The binder, an antibody Fv, covered a largely helical surface of the flagellar protein FliT from a Rhodocyclaceae bacterium, where a tryptophan and several aliphatic side chains lay among polar and charged residues. All structures were computed, and each effect on binding was judged from the predicted interface rather than measured.

Target sequence: MPGSDLLHRFEDMATVSRRMVEAAQANAWDELLSLNDDLVRQREAIAALPPTGAAQLPIPQQARIGTLIREMQGHDHRIREVVGPMRDSLRDLLARKDRSLDLDRTYGAFRQSR

Starting Fv: VH: QVQLVQSGAEVKKPGSSVKVSCKASGGNFILYIISWVRQAPGQGLEWMGWIFKIFDVANYAQKFQGRVIITADESSNTAYMELNSLKSEDTAVYYCAKNKRGSGGLLSVLRGIVLGIWGQGTMVTVSS VL: DIVLTQTPLSLPVSLGDQASISCRSSQSLLYSDGNTYLHWYLQKPGQSPKLLIYKVSNRASGVPDRFSGSGSGTDFTLKISRVEAEDLGVYFCSQGTSLFGITFGAGTKLELK

Here is the predicted structure of the unmutated complex.
């Protein structure tokens, strides 16, 4: 059962990682950050398992874990691609902040945004 | 649970620089907004700036613009605050802190600078 | 810049007392999105500050319901219905967003008589 627990943990991590891509695509930053916390919890669960290592699993299970790791690496790459345009918007917003400072505070409900 | 662990205390001479580190435990920390706040002995809190590493963007308080550089290293999951041209009034405990998540999209997250998790602090003493 | 003025700067209490701390802002803290970004932190002796209340009245995770925040515009209050020993320390109000930065009040020390 230790080998089954290890594979199950990697499957859970890959599921969280895929959902993180979807959250980034949807501009759901609160969900993205929550999923990141889940990922940390799954890594901690793996660290708590006996140190038998993946090398002691049947060959098909070792191959499956390798595939899951490559999928998660691809998800990291995809998230960075999705957020690239948002970076330009953020830099532009920060460059303007001093010019708009008094208007936002003075009028209270001057602007709405997400 | 996320934890922030800072580098140890430093003693510096006026005119020199200090670089304080803040290591986050686990996860993809580049998604965090990491702020730096200082507290001179017996004094209140003073915000210095933040970094949002996935966007490679930093923002500084006007008082520190030109003297502070906030960076992060993704491979070590560590943020840094470097303060240059040190003066005796820079003697303080320096804290890093992680933003508490707001609701919704990116702009909503940026509106909610609420410092939810704090590091243990790093004492920096500037004396001749 | 927005100035936050806390009163009192020192608040001596007996355990079990009700305590009330005021924070006054030099400008309205109501933002264009309808939110008020006024927060409270507690710093116990020898510790880092910890988030207590965010956006006027929302308790952070693990904060007992004896803490309550209220106020609007420029005037804000933190109340502790029954002070316990673990509540002693310095309370800071804070305002701001990532776009405009944050500022802190000078602090109110809650201490035993």
């Amino acid at each position: 059962m230790p080998g089954s627990d290890l594979l199950h943990r990697f499957e859970d991590m890959a599921t969280v990682s895929r959902r993180m891509v979807e959250a980034a695509q949807a501009n759901a930053w609160d969900e993205l950050l929550s999923l990141n916390d889940d990922l940390v919890r799954q890594r901690e669960a793996i660290a708590a398992l006996p140190p038998t290592g993946a090398a002691q699993l049947p060959i098909p299970q070792q191959a499956r874990i390798g595939t899951l790791i490559r999928e998660m690496q691809g998800h990291d790459h995809r998230i960075r691609e999705v957020v690239g345009p948002m970076r330009d918007s953020l830099r532009d917003l920060l460059a303007r902040k001093d010019r708009s400072l008094d208007l936002d505070r003075t009028y209270g409900a001057f602007r709405q945004s997400r | 649970q996320v934890q922030l662990v800072q580098s140890g205390a430093e003693v510096k001479k006026p005119g020199s620089s200090v670089k304080v580190s803040c290591k986050a435990s686990g996860g993809n920390f580049i998604l965090y907004i990491i702020s730096w706040v200082r507290q001179a002995p017996g004094q209140g809190l003073e915000w210095m700036g933040w970094i949002f590493k996935i966007f490679d963007v930093a923002n500084y308080a006007q008082k520190f613009q030109g003297r502070v550089i906030i960076t992060a290293d993704e491979s070590s999951n560590t943020a840094y605050m470097e303060l240059n041209s040190l003066k005796s009034e820079d003697t303080a405990v320096y804290y890093c802190a992680k933003n508490k998540r707001g609701s919704g999209g990116l702009l909503s997250v940026l509106r909610g600078i609420v410092l939810g998790i704090w590091g243990q602090g790093t004492m920096v003493t500037v004396s001749s | 810049d927005i100035v936050l003025t806390q009163t009192p700067l020192s608040l001596p209490v007996s355990l079990g007392d009700q305590a009330s701390i005021s924070c006054r802002s030099s400008q309205s803290l109501l933002y264009s999105d309808g939110n008020t970004y006024l927060h409270w932190y507690l710093q116990k002796p020898g510790q880092s500050p910890k988030l207590l209340i965010y956006k006027v009245s929302n308790r952070a995770s693990g904060v007992p319901d004896r803490f309550s925040g209220s106020g609007s515009g420029t005037d804000f209050t933190l109340k502790i219905s029954r002070v316990e020993a673990e509540d002693l320390g310095v309370y800071f109000c804070s305002q701001g967003t990532s776009l405009f930065g944050i500022t802190f009040g000078a602090g109110t020390k809650l201490e035993l008589k």

Numbering ran sequentially along each chain, without an antibody numbering scheme. Each variant was made from and compared with the parent, the best design up to that point.

The first variant combined heavy-chain G to D at position 105, in CDR-H3, with light-chain S to L at position 32, in CDR-L1. The glycine had grazed target N27 and W29, and the serine target Q112. The change was predicted to be neutral for binding and was not kept. The aspartate remained marginal and the leucine found no stable partner, suggesting that neither contributed much.

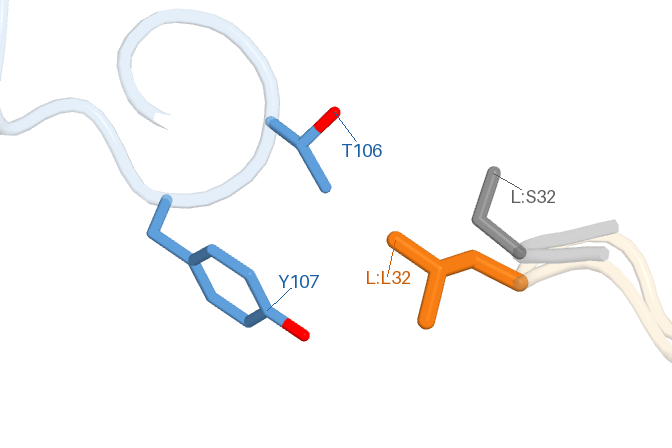
Light-chain S to L at position 32 near target T106 and Y107, with the parent laid onto the new pose (old side chain gray, new orange, target blue). The close-ups each come from a single predicted structure, whose polar contacts are dashed; the description keeps to bonds found in a majority of the models.

Heavy-chain G to L at position 105 was paired with light-chain F to Y at position 100, in CDR-L3. The glycine had skirted target N27 and W29, while the phenylalanine had rested on target K97 and L101. On evaluation, this variant was predicted to bind more weakly than the parent. The leucine stayed peripheral, and the tyrosine only brushed target K97 and D98. Lost aromatic packing was a plausible cause, although neither replacement was tested alone.

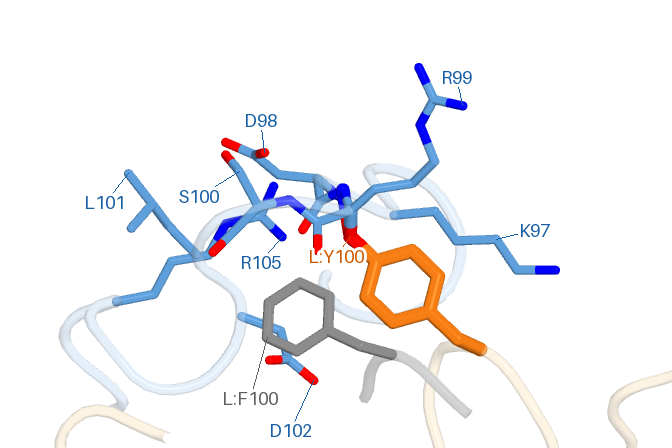
Light-chain F to Y at position 100, with target K97, D98 and L101.

Light-chain S to A at position 32 removed the hydroxyl from the serine bordering target Q112. With this replacement, predicted binding came out about equal to that of the parent, which was retained. The alanine made only glancing contact with target D104, and the hydroxyl appeared dispensable in this background.

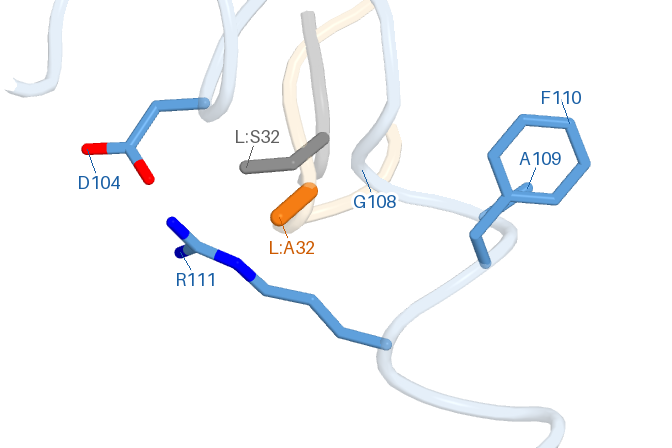
Light-chain S to A at position 32, with target D104, G108 and A109.

Heavy-chain L to F at position 110, in CDR-H3, accompanied light-chain F to Y at position 100. The leucine had lain against target L90, and the light-chain phenylalanine against target K97 and L101. Modelled binding deteriorated versus the parent. The new heavy-chain ring contacted target L90 and Y107, while the tyrosine hydrogen-bonded to the backbone of target S100. Both variants bearing this tyrosine had lost the original ring's packing, which implicated it without proving it responsible.

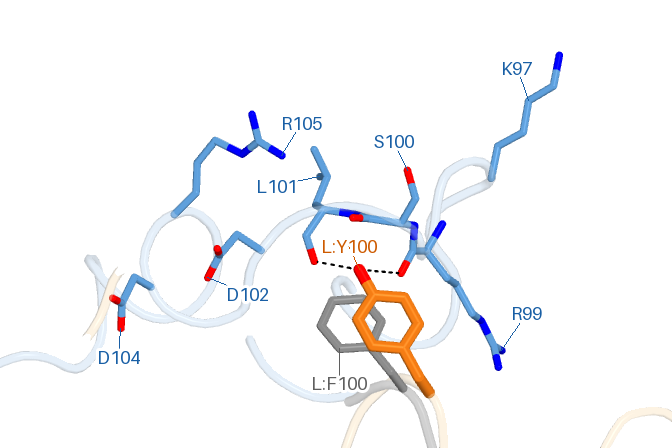
Light-chain F to Y at position 100, with target K97, S100 and L101.

Another variant carried heavy-chain N to Y at position 59, L to D at position 106 and L to W at position 110. In CDR-H2, N59 had hydrogen-bonded to target K97. In CDR-H3, L106 had nestled against target W29 and M86, with a backbone hydrogen bond to target N27, and L110 had touched target L90. With these replacements, affinity was expected to fall. The tyrosine met target L94 and the tryptophan retained target L90, but the aspartate scarcely reached target N27. The pose shifted, and heavy-chain G104 lost its backbone pairing with target W29 and D30. Placing a charge against a hydrophobic patch was a likely contributor.

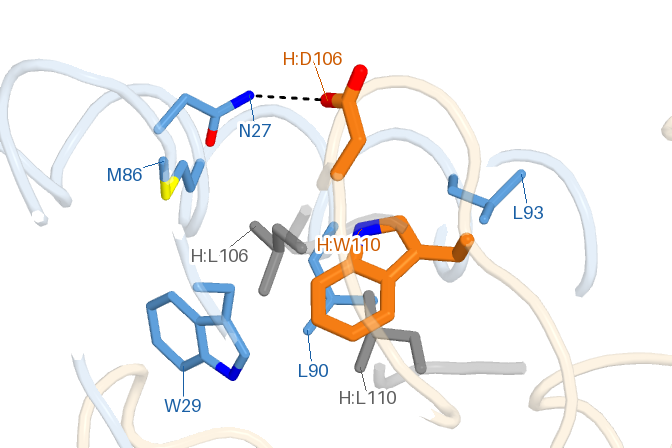
Heavy-chain L to D at position 106 and L to W at position 110, with target N27, W29, M86 and L90.

Light-chain L to G at position 30 removed a CDR-L1 side chain that had no consistent target contact. The change was computed to be neutral for binding and was set aside. The glycine also stayed off the target. Although the pose moved and light-chain F100 reached target L103, the rearrangement brought no apparent advantage.

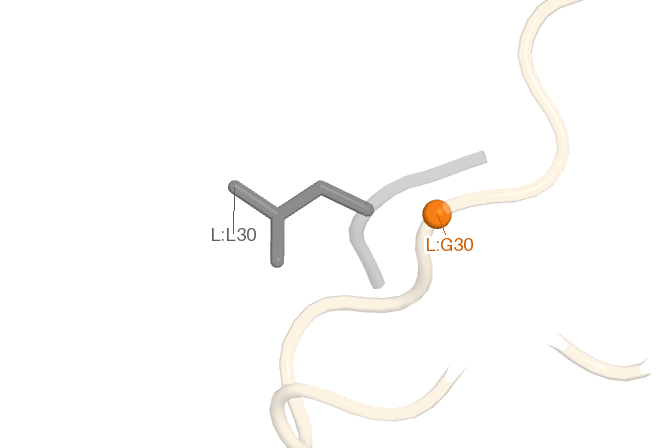
Light-chain L to G at position 30, with no target residue near enough to draw.

Heavy-chain L to F at position 31, in CDR-H1, was combined with heavy-chain V to I at position 57, in CDR-H2. The leucine had contacted target W29, L32 and N36, and the valine target L90 and R91. This variant was predicted to bind more strongly and became the parent. The phenylalanine kept the leucine's partners and extended to target M20 and I79, whereas the isoleucine reproduced the valine's contacts. Fuller occupation of a hydrophobic recess by the ring offered an explanation, but the two contributions were not separated.

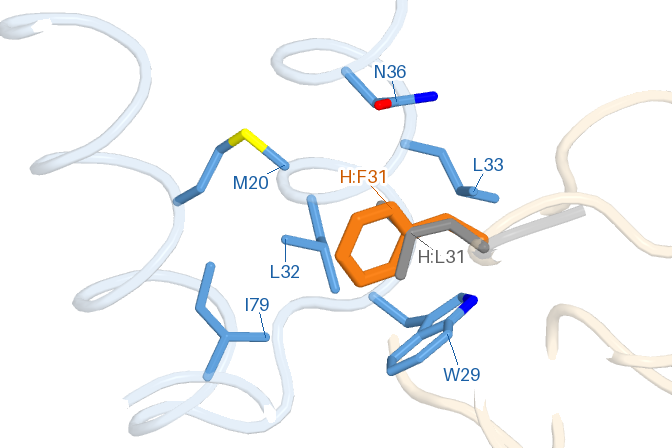
Heavy-chain L to F at position 31, with target M20, W29, L32, N36 and I79.

Next came heavy-chain G to F at position 27, F to E at position 55 and G to R at position 104. In CDR-H1, G27 had skimmed target N36, V40 and R43. In CDR-H2, F55 had sat among target W29, V83, M86, R87 and L90, and in CDR-H3, G104 had paired with the backbone of target W29 and D30. With these replacements, predicted binding came out far weaker than for the parent. No reliable pose emerged, so new contacts could not be assigned. Charge in a nonpolar site or crowding at either glycine position could have been responsible.

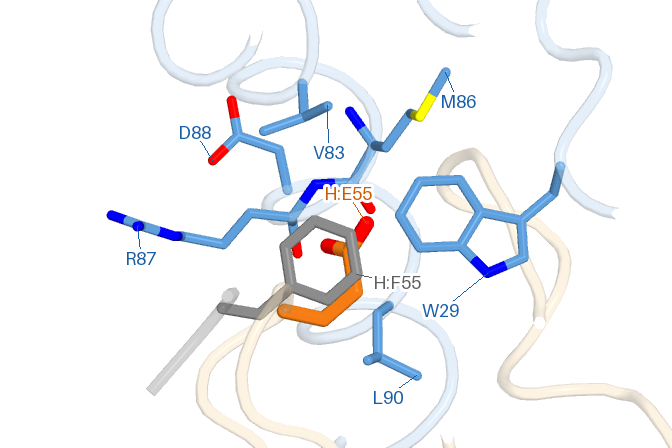
Heavy-chain F to E at position 55, laid onto the earlier design's pose, with target W29, V83, M86 and L90.

Heavy-chain G to A at position 27 added a methyl group to the residue that had lightly touched target N36, V40 and R43. Computed binding improved over the parent, and the replacement was carried forward. The alanine merely grazed target D37 and V40, while heavy-chain N28 lost its backbone hydrogen bond to target N36 and heavy-chain R101 its salt bridge to target D37. These contacts did not explain the gain.

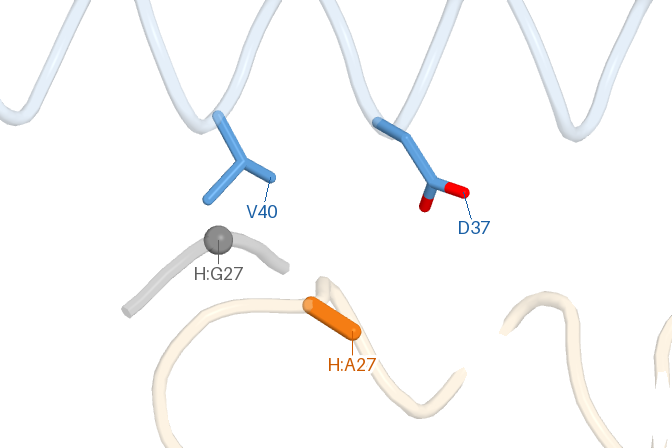
Heavy-chain G to A at position 27 near target D37 and V40, with the old binder laid onto the new pose.

Heavy-chain R to K at position 111 preserved the charge of a CDR-H3 residue lacking any regular target partner. With this replacement, affinity was expected to hold steady, and the parent stood. The lysine only approached target Y107, perhaps too loosely to matter. New hydrogen bonds from light-chain S98 and the L99 backbone to that tyrosine yielded no evident benefit.

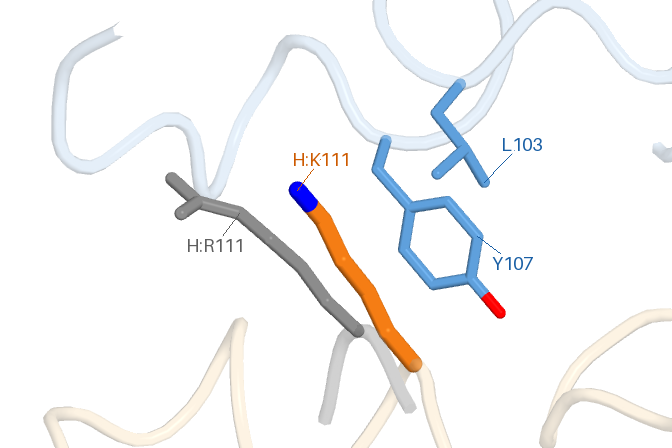
Heavy-chain R to K at position 111, with target L103 and Y107.

Heavy-chain L to A at position 107 shortened a CDR-H3 side chain that had brushed target L93. The change was predicted to be neutral for binding and was not adopted. The alanine settled against target Y107 and heavy-chain R101 regained target D37, but heavy-chain F31 lost target I79. Gains and losses may have cancelled.

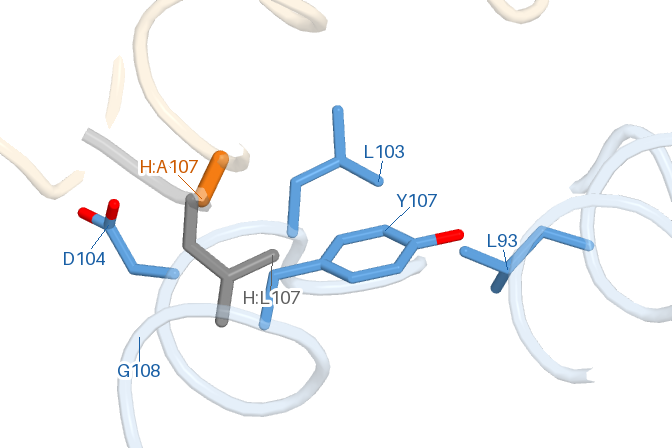
Heavy-chain L to A at position 107, with target L93, L103 and Y107.

Light-chain L to Y at position 30 replaced a leucine that now lay at the fringe of target A109. On evaluation, this variant was predicted to bind about as strongly as the parent, which remained in place. The tyrosine formed no lasting target contact. Together with the earlier glycine, it suggested a position indifferent to side-chain size.

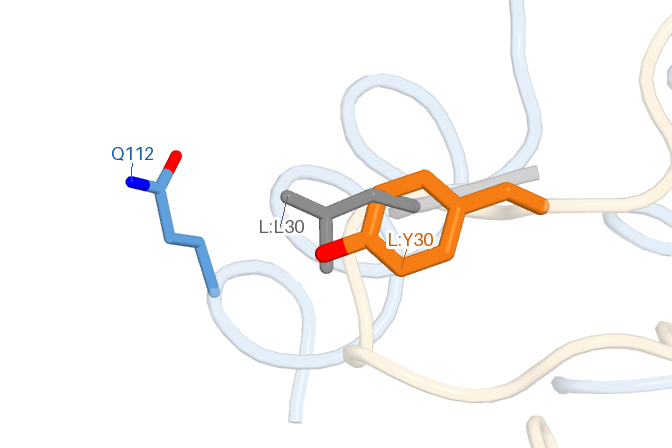
Light-chain L to Y at position 30, with target Q112.

Within CDR-H3, heavy-chain V to F at position 109, R to K at position 111 and I to F at position 113 were made together. The valine had leaned on target W29, and the other two had no persistent target contact. With these replacements, modelled binding came out stronger, and the variant became the parent. Heavy-chain F109 spanned target W29 and L33, while the lysine lay against target L103 and formed a salt bridge with target D104. Heavy-chain F113 remained unengaged. Elsewhere, heavy-chain N28 and R101 recovered their bonds to target N36 and D37, and light-chain S32 hydrogen-bonded to target D102. Broader packing and charge pairing may both have helped, although the lysine alone had been neutral.

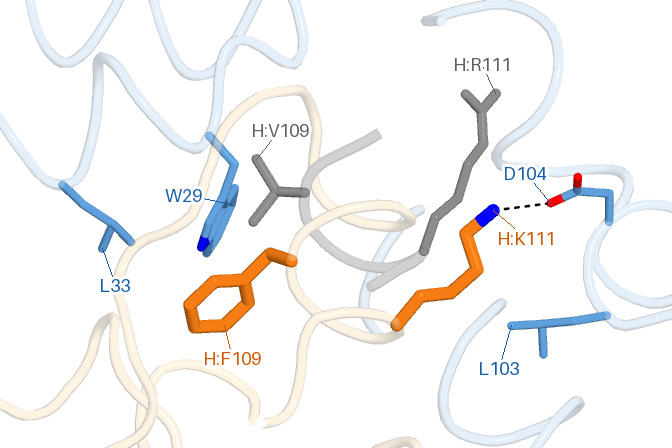
Heavy-chain V to F at position 109 and R to K at position 111, with target W29, L33, L103 and D104.

Heavy-chain F to V at position 109 restored the original residue where the ring had covered target W29 and L33. Predicted binding deteriorated versus the parent. The valine reached only target W29, while heavy-chain F55 lost target L90 and heavy-chain L107 lost target F110. This reversion isolated a contribution from the phenylalanine, probably through its longer reach and support of neighboring packing.

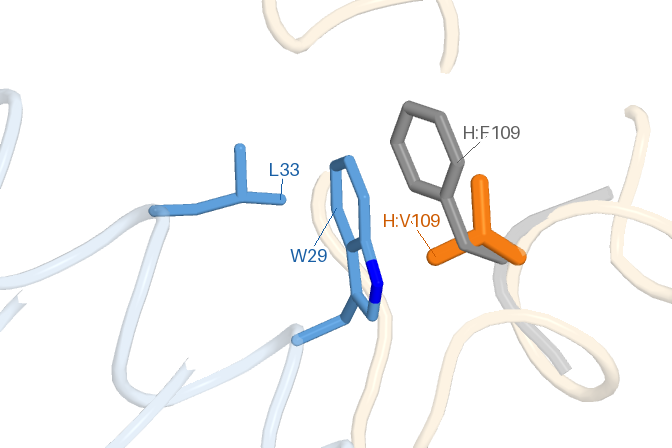
Heavy-chain F to V at position 109, with target W29 and L33.

Heavy-chain F to Y at position 55 and R to F at position 101 were joined by light-chain L to R at position 99. The phenylalanine had contacted target V83, M86, R87 and L90. The CDR-H3 arginine had lain along target L33 and paired with target D37, and the CDR-L3 leucine had covered target L93, L94 and Y107. For a binder carrying this set, affinity was expected to fall sharply. In a shifted pose, the tyrosine kept the ring's contacts and added hydrogen bonds, including one to the backbone of target V83. However, heavy-chain F101 had no stable partner, and the new light-chain arginine lay against target R99. The lost salt bridge, lost hydrophobic packing and adjacent positive charges were all plausible causes.

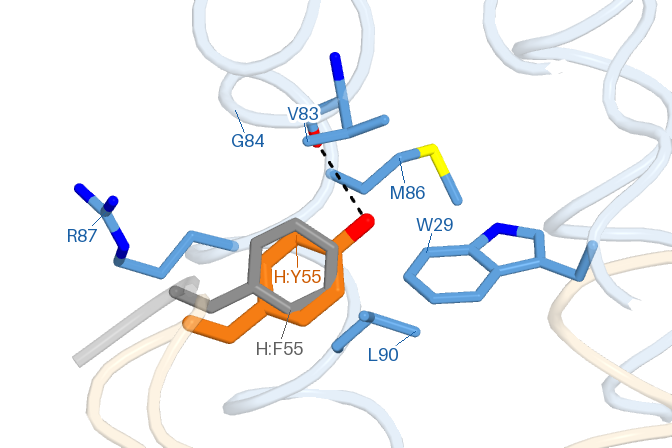
Heavy-chain F to Y at position 55, with target V83, M86, R87 and L90.

Heavy-chain I to D at position 57 put a carboxylate where the isoleucine had rested on target L90 and R91. The change was predicted to hurt binding. The aspartate formed a salt bridge with target R91 but lost target L90, as did heavy-chain L110. The charge pair apparently could not compensate for the nonpolar packing it displaced.

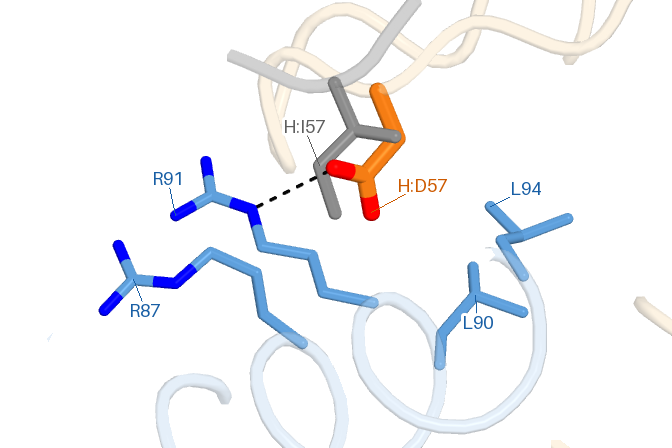
Heavy-chain I to D at position 57, with target R87, L90, R91 and L94.

Heavy-chain Y to P at position 32 was combined with light-chain D to I at position 33 and L to F at position 99. The CDR-H1 tyrosine had touched target L33 and hydrogen-bonded to target D37. The CDR-L1 aspartate had sat near the like charge of target D104, and the leucine against target L93, L94 and Y107. This variant was predicted to bind far more weakly than the parent, and its placement was too uncertain to interpret. Proline may have distorted its loop while removing the tyrosine's interactions, or the phenylalanine may have crowded its site.

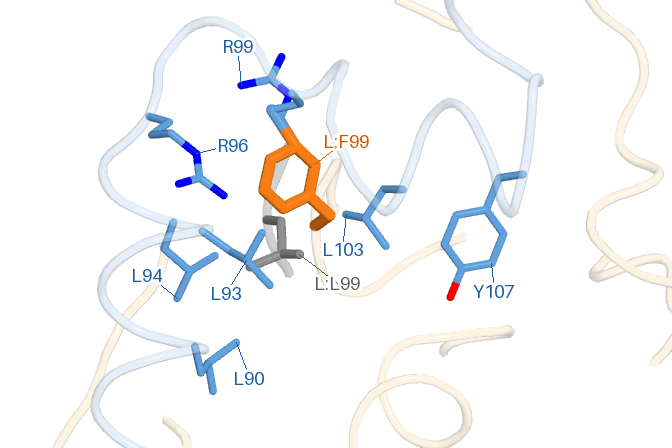
Light-chain L to F at position 99, with target L93, L94, L103 and Y107.

The best design overall carried heavy-chain G to A at position 27, L to F at position 31, V to I at position 57, V to F at position 109, R to K at position 111 and I to F at position 113, with the light chain unchanged. Its interface was modelled confidently, and its predicted binding was far better than at the start.

Final Fv: VH: QVQLVQSGAEVKKPGSSVKVSCKASGANFIFYIISWVRQAPGQGLEWMGWIFKIFDIANYAQKFQGRVIITADESSNTAYMELNSLKSEDTAVYYCAKNKRGSGGLLSFLKGFVLGIWGQGTMVTVSS VL: DIVLTQTPLSLPVSLGDQASISCRSSQSLLYSDGNTYLHWYLQKPGQSPKLLIYKVSNRASGVPDRFSGSGSGTDFTLKISRVEAEDLGVYFCSQGTSLFGITFGAGTKLELK

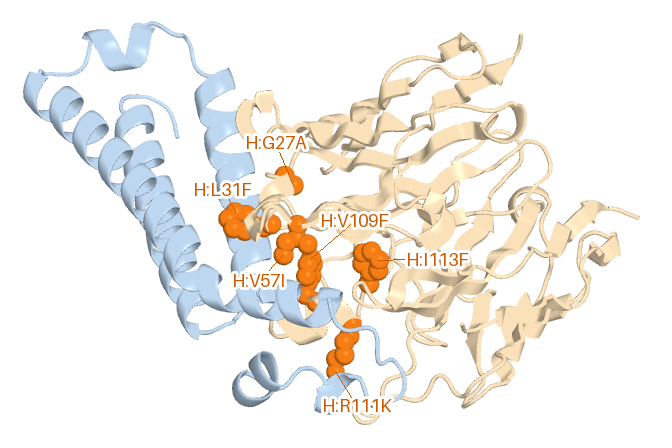
The final complex, with FliT in pale blue, the Fv in pale orange and side chains differing from the start as orange spheres.

Overall, the predictions favored broad hydrophobic coverage of the FliT helices. The clearest side-chain preferences were for heavy-chain phenylalanine at position 109, across target W29 and L33, and an aliphatic residue at heavy-chain position 57, against target L90. Alanine was preferred to glycine at heavy-chain position 27, for reasons unresolved. Evidence from combined replacements supported heavy-chain F31 reaching target M20 and I79, heavy-chain F55 and L106 around target M86, and light-chain L99 over target L93 and L94, together with phenylalanine at light-chain position 100. Polar contacts framed this packing: heavy-chain G104 paired with the backbone of target W29 and D30, heavy-chain Y32 and R101 engaged target D37, and heavy-chain K111 met target D104.

The predictions disfavored trading nonpolar packing for charge, even when a salt bridge resulted, and variants that included a bulky residue at heavy-chain position 104 or proline at heavy-chain position 32 fared poorly. The replacements tried at light-chain positions 30 and 32 offered no predicted gain.